Side-chain replacements in a minibinder against a DUF7793 protein

The target is a DUF7793 domain-containing protein from Flavobacteriaceae.

Target sequence: MIKRAQNNFAEVWIENDILYFVYAPLENLSLKIAKNLLKLRLSIQNNKGYPILCDLREVIQADKEAMDYLAKEGSVQATAVALLVQYPHTKSTAQFYLSTSIPKVDTEVFEDKLKALEFLSNYPVKN

Starting binder sequence: MIYKITNVYTDDDQNFVVDLRDSDGDTISIVYAKGGAAKNWQDAIQDLVDEGLVDEEDARPFFQ

Backbone model:
Amino acid sequence: MIKRAQNNFAEVWIENDILYFVYAPLENLSLKIAKNLLKLRLSIQNNKGYPILCDLREVIQADKEAMDYLAKEGSVQATAVALLVQYPHTKSTAQFYLSTSIPKVDTEVFEDKLKALEFLSNYPVKN
Amino acid sequence: MIYKITNVYTDDDQNFVVDLRDSDGDTISIVYAKGGAAKNWQDAIQDLVDEGLVDEEDARPFFQ
């Protein structure tokens, strides 16, 4: 049984040492929303670093400045990120993010949740 | 970040829900599953204090 944090844009919880970050349906991820979502994630991490499963399958598009923010400031308390996407639009957005914003932590794109979890299993929680 | 408690309730799945607002007016809900992370309201509020999200003074009414 788990504690989770949520707002209008996402819900976040930790289970088996993986942080799950699930976007609600979102037309555009702006810088303002990205900053709000970082506060949401940090609210439940108790100052620990986690591997993150980031489910962005319901995100239609994202501003470049939001992506840059997530790649830099948004990497705080993350040990790795698996981006869970779906064909075609969220996969394209995630690949653009990786190539242009250059996240500070190991980040990979997956369409298969089990493969994403396997990738994350190589990254421990960091105190 | 320090939040103010704006509401507490149980949802349809018997979870303890605490609504919080920060100084910017942004809101979040922290959901505690029954029988898991918190066994009662006092456990849920104490967890928020222990994690530094809510000041002990603002939490005190919930321990009366």

All structures and binding effects here are computed predictions, with no experimental measurement behind them.

The first candidate changes G to F at position 36, in a binder loop where the glycine only grazes target M1. In the model, this makes the binder no more or less sticky toward the target. The phenylalanine also just brushes target M1, so the added ring apparently finds little surface to cover. The starting design is kept.

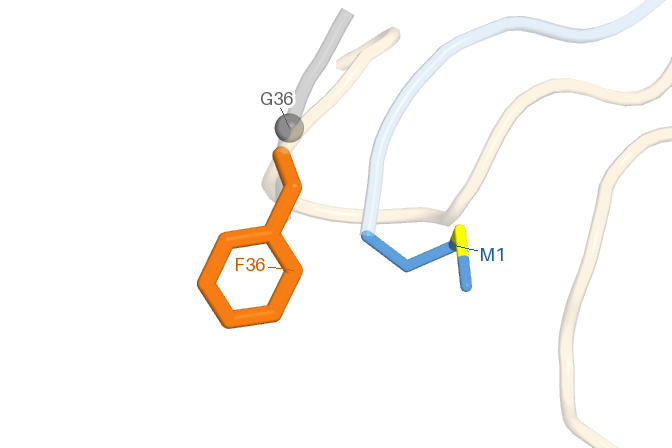
G to F at binder position 36 beside target M1, with the old side chain gray, the new one orange and the target residue blue. Only one of the repeated predictions is pictured each time, with dashes for its possible hydrogen bonds; a bond that most other predictions lack is treated as absent in the text.

Next is S to T at position 29, in the binder's third strand, where the serine's backbone hydrogen-bonds to that of target Q6. The binder with threonine is predicted to match the best design so far, and the replacement is set aside. T29 keeps the hydrogen bond and also rests against Q6. The backbone pairing, which either residue supplies, is probably what counts here.

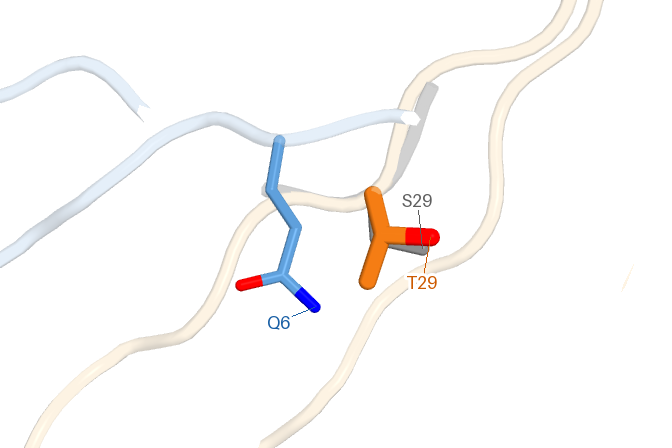
S to T at binder position 29, with target Q6.

This candidate combines T to N at position 27, in the third strand, with L to D at loop position 53. The threonine skims target N7, and the leucine lies against target S43. The computed effect on binding is neutral, and neither is kept. N27 still skims N7, while D53 has no lasting contact. Binder I28 gains target A5, and binder E51 loses its packing against target N46. The leucine's contact seems dispensable, though gains and losses could be cancelling.

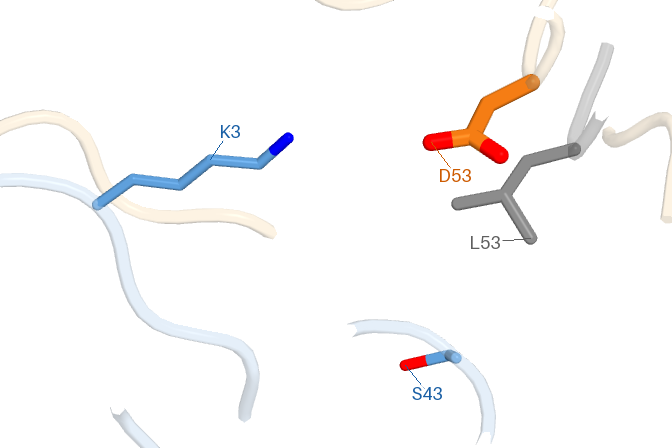
L to D at binder position 53, with target K3 and S43.

At position 30 in the third strand, I becomes F. The isoleucine sits against target K3 and A5. By the model's reckoning, this variant is a stronger binder, and it becomes the best design so far. F30 holds both contacts and also reaches target S43, although binder V31 stops packing against target R4. The larger ring plausibly bridges the target's strand and helix, burying surface that isoleucine cannot reach.

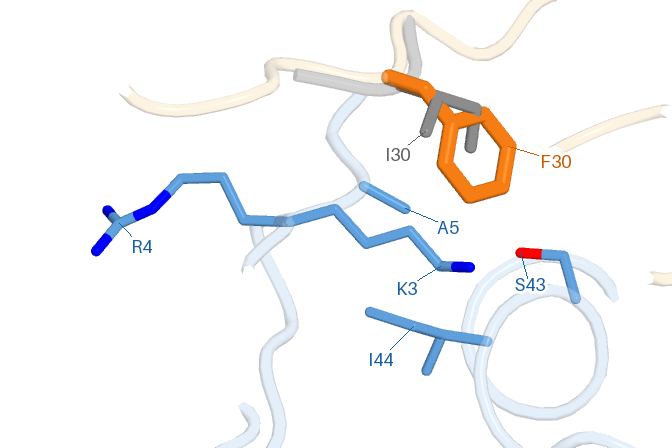
I to F at binder position 30, with target K3, R4, A5, S43 and I44.

Two replacements come together: M to Q at loop position 1 and D to E at position 22, in the second strand. The methionine lightly touches target K39, and the aspartate forms a salt bridge with it. The pair is predicted to be unfavorable for binding and is dropped. Binder Q1 makes no stable contact, while E22 keeps the salt bridge. The loss could reflect the missing methionine or a longer, more flexible acid that fits less well.

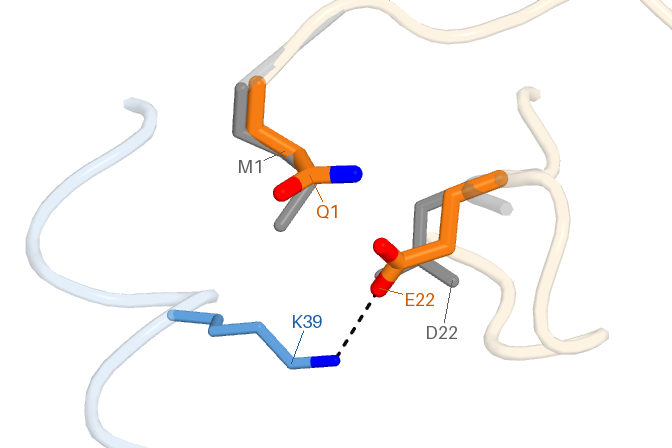
D to E at binder position 22 and M to Q at position 1, with target K39.

The next candidate has I to M at position 28, in the third strand, and A to P at loop position 33. The isoleucine rests on target L40, and the alanine hardly reaches target I2. The modelled verdict is stabilizing for binding, so both carry forward. M28 contacts target L40 and S43, and P33 lies against target M1 and I2. Binder D26 gains a hydrogen bond to target N36, while binder Y32 loses target M1. Broader packing at both ends of the strand may explain the gain, but neither replacement can be credited alone.

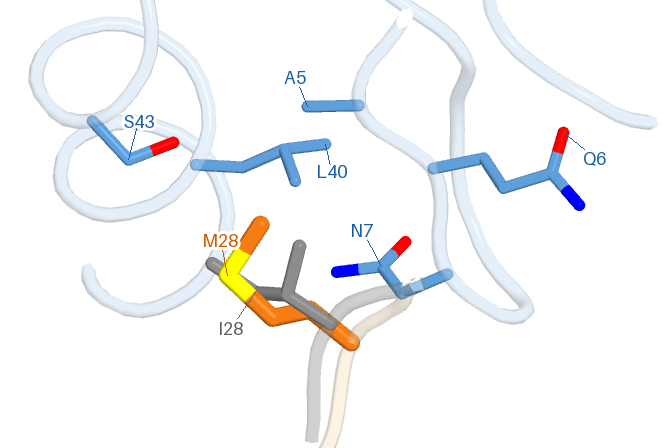
I to M at binder position 28, with target A5, Q6, N7, L40 and S43.

A to P at position 37 alters a loop residue that has no consistent target contact. In the prediction, it renders the binder stickier toward the target, and it joins the best design so far. P37 settles against target M1 and I2. Binder M28, F30 and V31 pick up packing with target A5, K3 and R4, respectively, while binder D26, M28 and P33 let go of target N36, S43 and M1. Proline probably helps by offering a nonpolar ring to the target's hydrophobic N-terminal residues, and it may also stiffen the loop.

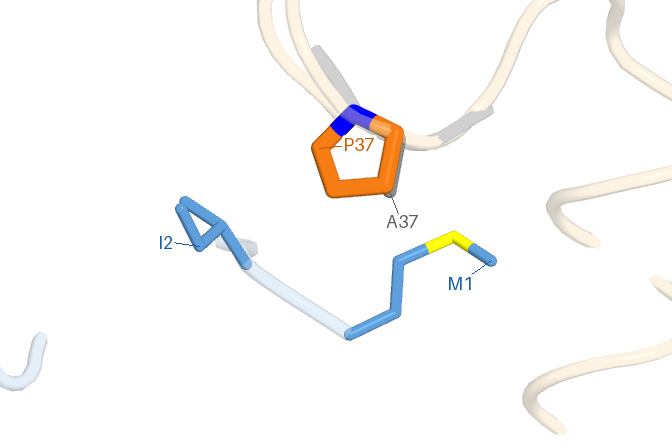
A to P at binder position 37, with target M1 and I2.

At binder position 1, M becomes D. In the best design so far, this methionine leans on target K39. The binder with aspartate is predicted to underperform that design, so methionine stays. D1 finds no steady partner, despite a charge that could attract lysine. Binder M28 trades target A5 for S43, which binder L53 also contacts. The position seems to prefer a nonpolar group along the lysine's hydrocarbon stem, consistent with the earlier glutamine candidate.

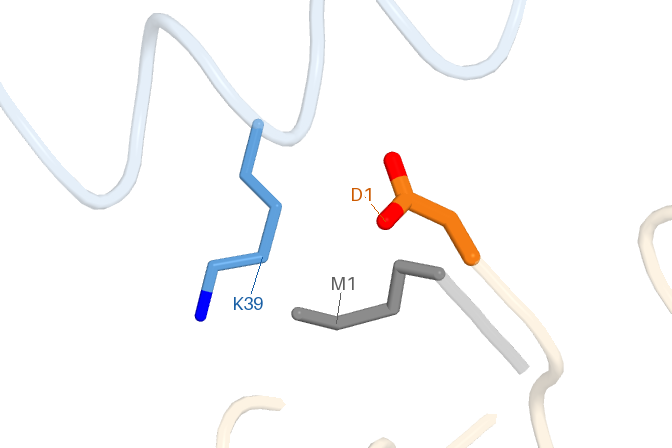
M to D at binder position 1, with target K39.

In the binder's first helix, the next candidate makes W to E at position 41 and Q to N at position 42. Neither original residue has a sustained contact with the target. The predicted effect on binding is an improvement, and both carry forward. The new residues do not engage the target either, so the contacts leave this result unexplained.

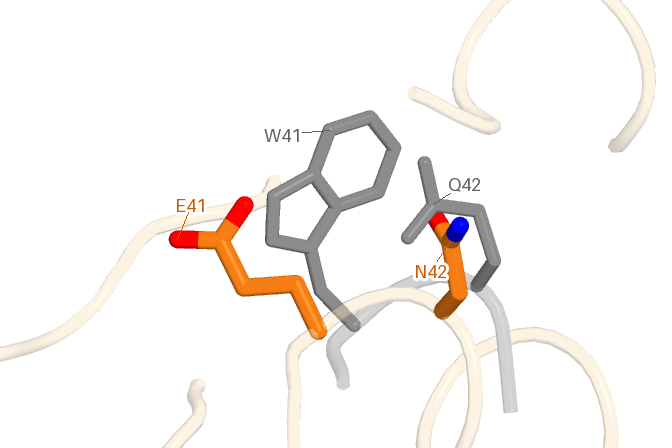
W to E at binder position 41 and Q to N at position 42, with no target residue near enough to draw.

E to Q at position 51, in the same helix, removes the charge from a salt-bridge partner of target K3. The model rates this variant as good a binder as the best design so far, which keeps its glutamate. Q51 only brushes target K3 and N46. The bridge may be expendable because binder D47 also pairs with K3.

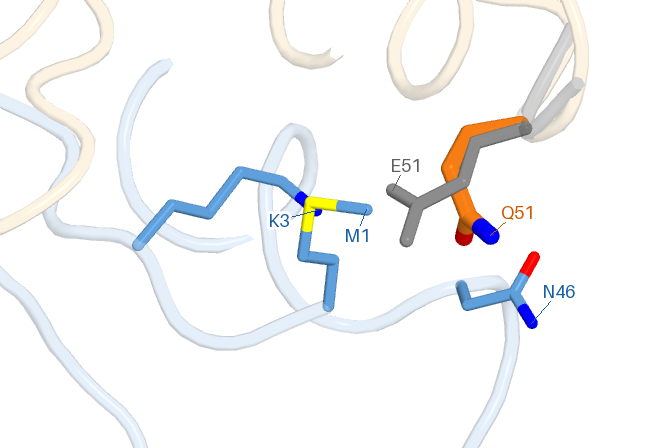
E to Q at binder position 51, with target M1, K3 and N46.

P to E at position 37 replaces the loop proline that lies against target M1 and I2. The change is computed to be neutral for binding, and proline stays. E37 still packs against target M1 and makes a hydrogen bond to the backbone of I2. That bond may offset the lost packing, suggesting more than one way to hold this end of the target.

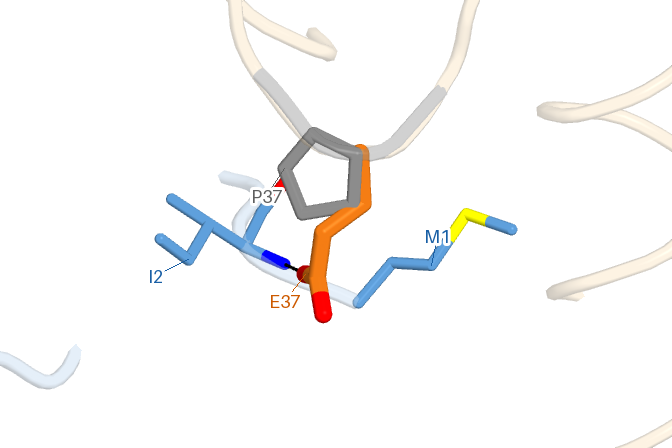
P to E at binder position 37, with target M1 and I2.

This candidate pairs D to R at position 22 with D to E at loop position 24. Both aspartates form salt bridges with target K39. The predicted verdict is destabilizing for binding, and the pair is discarded. R22 presses against K39, bringing like charges together, and E24 has no stable contact. Binder F30 also loses target S43. Repulsion and the lost bridges are likely causes, though their shares cannot be separated.

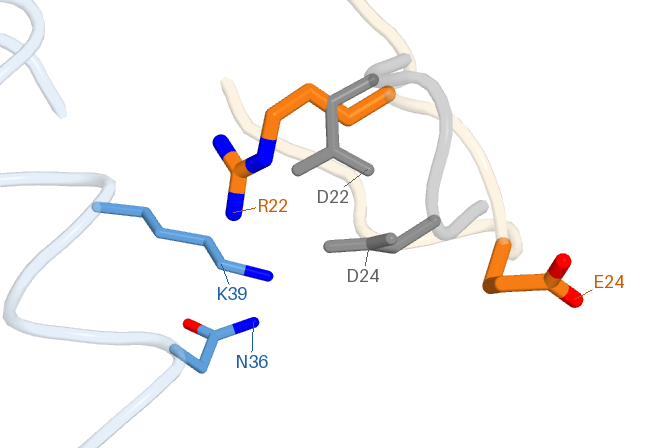
D to R at binder position 22 and D to E at position 24, with target N36 and K39.

Next come A to Y at loop position 38 and D to L at position 47, in the first helix. The alanine grazes target M1, while the aspartate packs against it and forms a salt bridge with target K3. As modelled, these leave the binder less sticky toward the target, and neither is kept. Y38 merely skims target M1 and I2, and L47 disengages. Binder Y32 loses target M1, and binder P37 loses both M1 and I2, although binder D26 gains target N36. Losing the acid may loosen this whole region, or the tyrosine may disturb the loop.

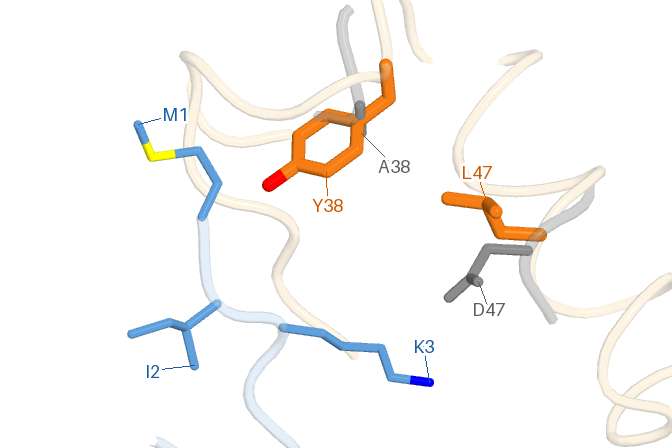
D to L at binder position 47 and A to Y at position 38, with target M1, I2 and K3.

T to S at position 27 trims a third-strand residue in marginal contact with target N7. The binder with serine is expected to match the best design so far, which is retained. S27 is just as marginal. As with asparagine earlier, the side chain here appears to contribute little.

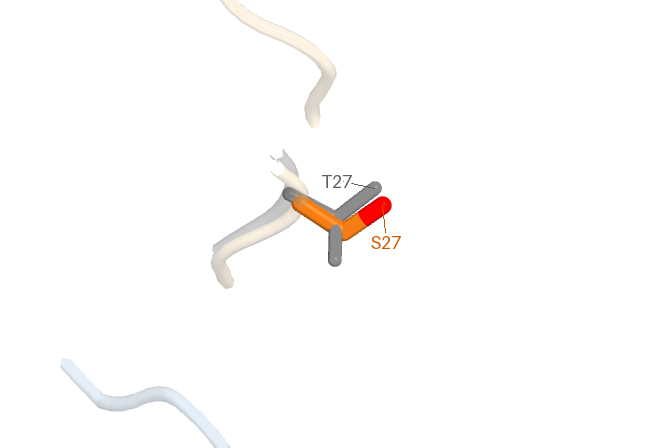
T to S at binder position 27, with no target residue near enough to draw.

At position 28, M becomes L. The methionine lies against target A5 and L40. Judged against the best design so far, the computed effect is neutral, and methionine stays. L28 keeps L40 but gives up A5, which suggests that hydrophobic contact with L40 is this position's main job.

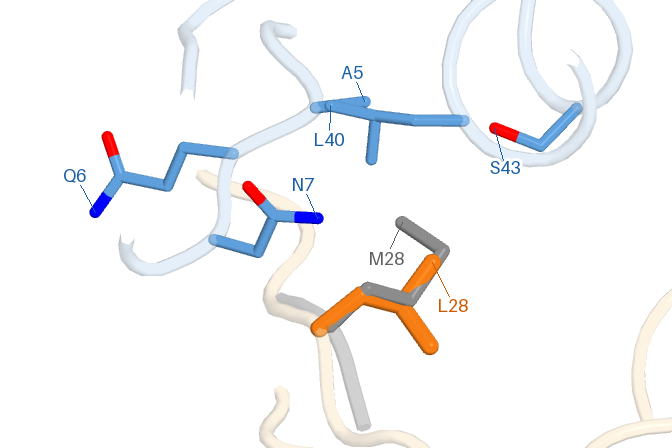
M to L at binder position 28, with target A5, Q6, N7, L40 and S43.

Another candidate makes D to Y at position 22 and V to Y at position 31, in the third strand. The aspartate pairs with target K39, while the valine shares a backbone hydrogen bond with target R4 and rests on target Q6. By the model's reckoning, this is a far weaker binder, and it is dropped. Y22 scarcely reaches K39, whereas Y31 keeps the valine's contacts and adds packing against R4. Binder M1 loses target K39, binder Y3 loses target S43, binder M28 trades target A5 for K39, and binder L53 gains S43. Disruption around K39 looks the likelier cause, but Y31 may contribute.

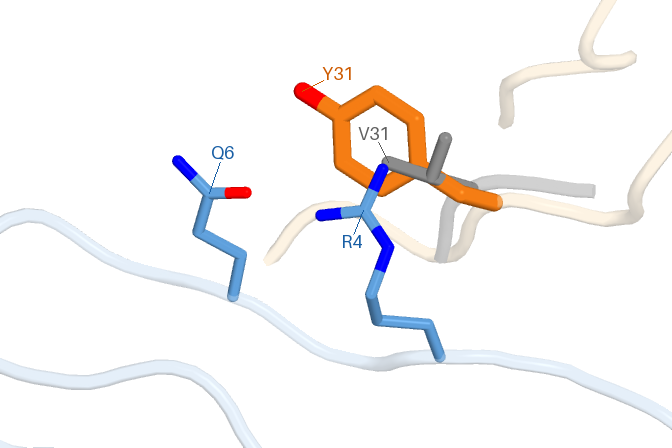
V to Y at binder position 31, with target R4 and Q6.

V to Y at position 31 now comes with F to W at position 30. The phenylalanine contacts target K3, A5 and S43, and the valine engages target R4 and Q6 as before. The combination is predicted to be unfavorable for binding and is not kept. W30 extends to target I44 as well, and Y31 preserves the valine's contacts. Binder Y32 and P37 lose target M1 as binder P33 gains it, and binder M28 shifts from target A5 to S43, joined by binder L53. Two bulkier neighbors may nudge the binder out of its preferred seating, though either could be responsible.

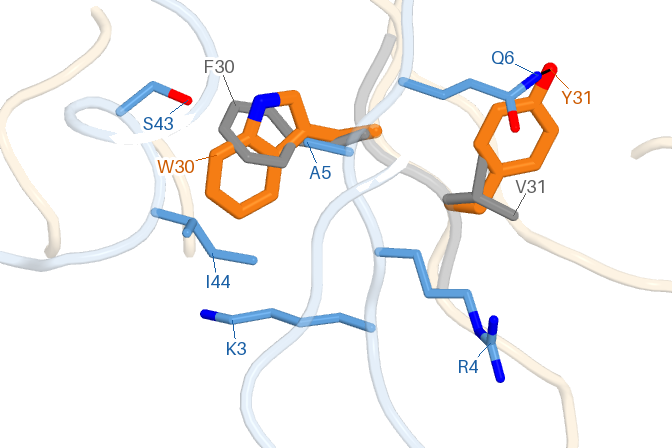
F to W at binder position 30 and V to Y at position 31, with target K3, R4, A5, Q6, S43 and I44.

D to N at position 22 is paired with D to S at position 43, in the first helix. D22 forms a salt bridge with target K39, and D43 only grazes target M1. The computed verdict is destabilizing for binding, so both aspartates stay. N22 makes only glancing contact with K39, and the new serine still grazes target M1. Target S43 loses binder Y3 and gains binder M28 and L53, with M28 leaving target A5. Asparagine is nearly the shape of aspartate, so the missing charge is a plausible cause, although position 43 loses a charge too.

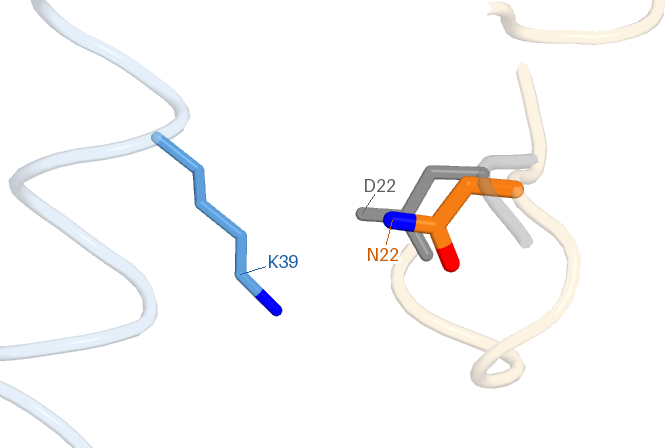
D to N at binder position 22, with target K39.

The best design overall carries I to M at position 28, I to F at 30, A to P at 33 and 37, W to E at 41 and Q to N at 42. It is predicted to bind far better than the starting design, and its interface is modelled with confidence.

Final binder sequence: MIYKITNVYTDDDQNFVVDLRDSDGDTMSFVYPKGGPAKNENDAIQDLVDEGLVDEEDARPFFQ

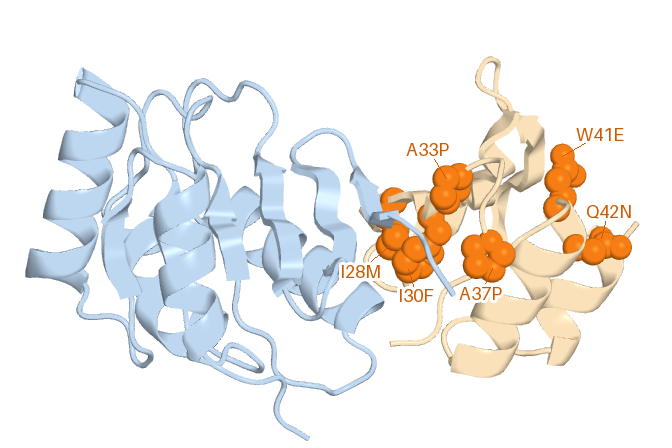
The whole final complex, with the target pale blue, the binder pale orange and the side chains that differ from the start as orange spheres.

The predictions favor a binder whose third strand pairs with the target's backbone, through binder positions 29 and 31 opposite target Q6 and R4. That strand should offer hydrophobic side chains: methionine or leucine at 28 for target L40, and phenylalanine at 30 to span target K3, A5 and S43. The following loop does best when it holds target M1 and I2, with proline or glutamate at binder position 37. Proline at 33 belongs to a favorable pair, as do E41 and N42, whose predicted benefit has no evident structural explanation.

The predictions also favor acids facing the target's lysines. Binder D22, D24 and D26 surround target K39, with the binder's own M1 packed alongside. Every candidate that alters D22 fares worse, although each carries a second replacement. At target K3, binder D47 appears worth preserving, while the charge on E51 can be spared.

The changes to avoid, on these predictions, are aspartate at binder position 1, removal or reversal of the negative charge near target K39, tryptophan at 30 combined with tyrosine at 31, and tyrosine at 38 combined with leucine at 47. The replacements tried at binder positions 27, 29, 36 and 53 make little predicted difference.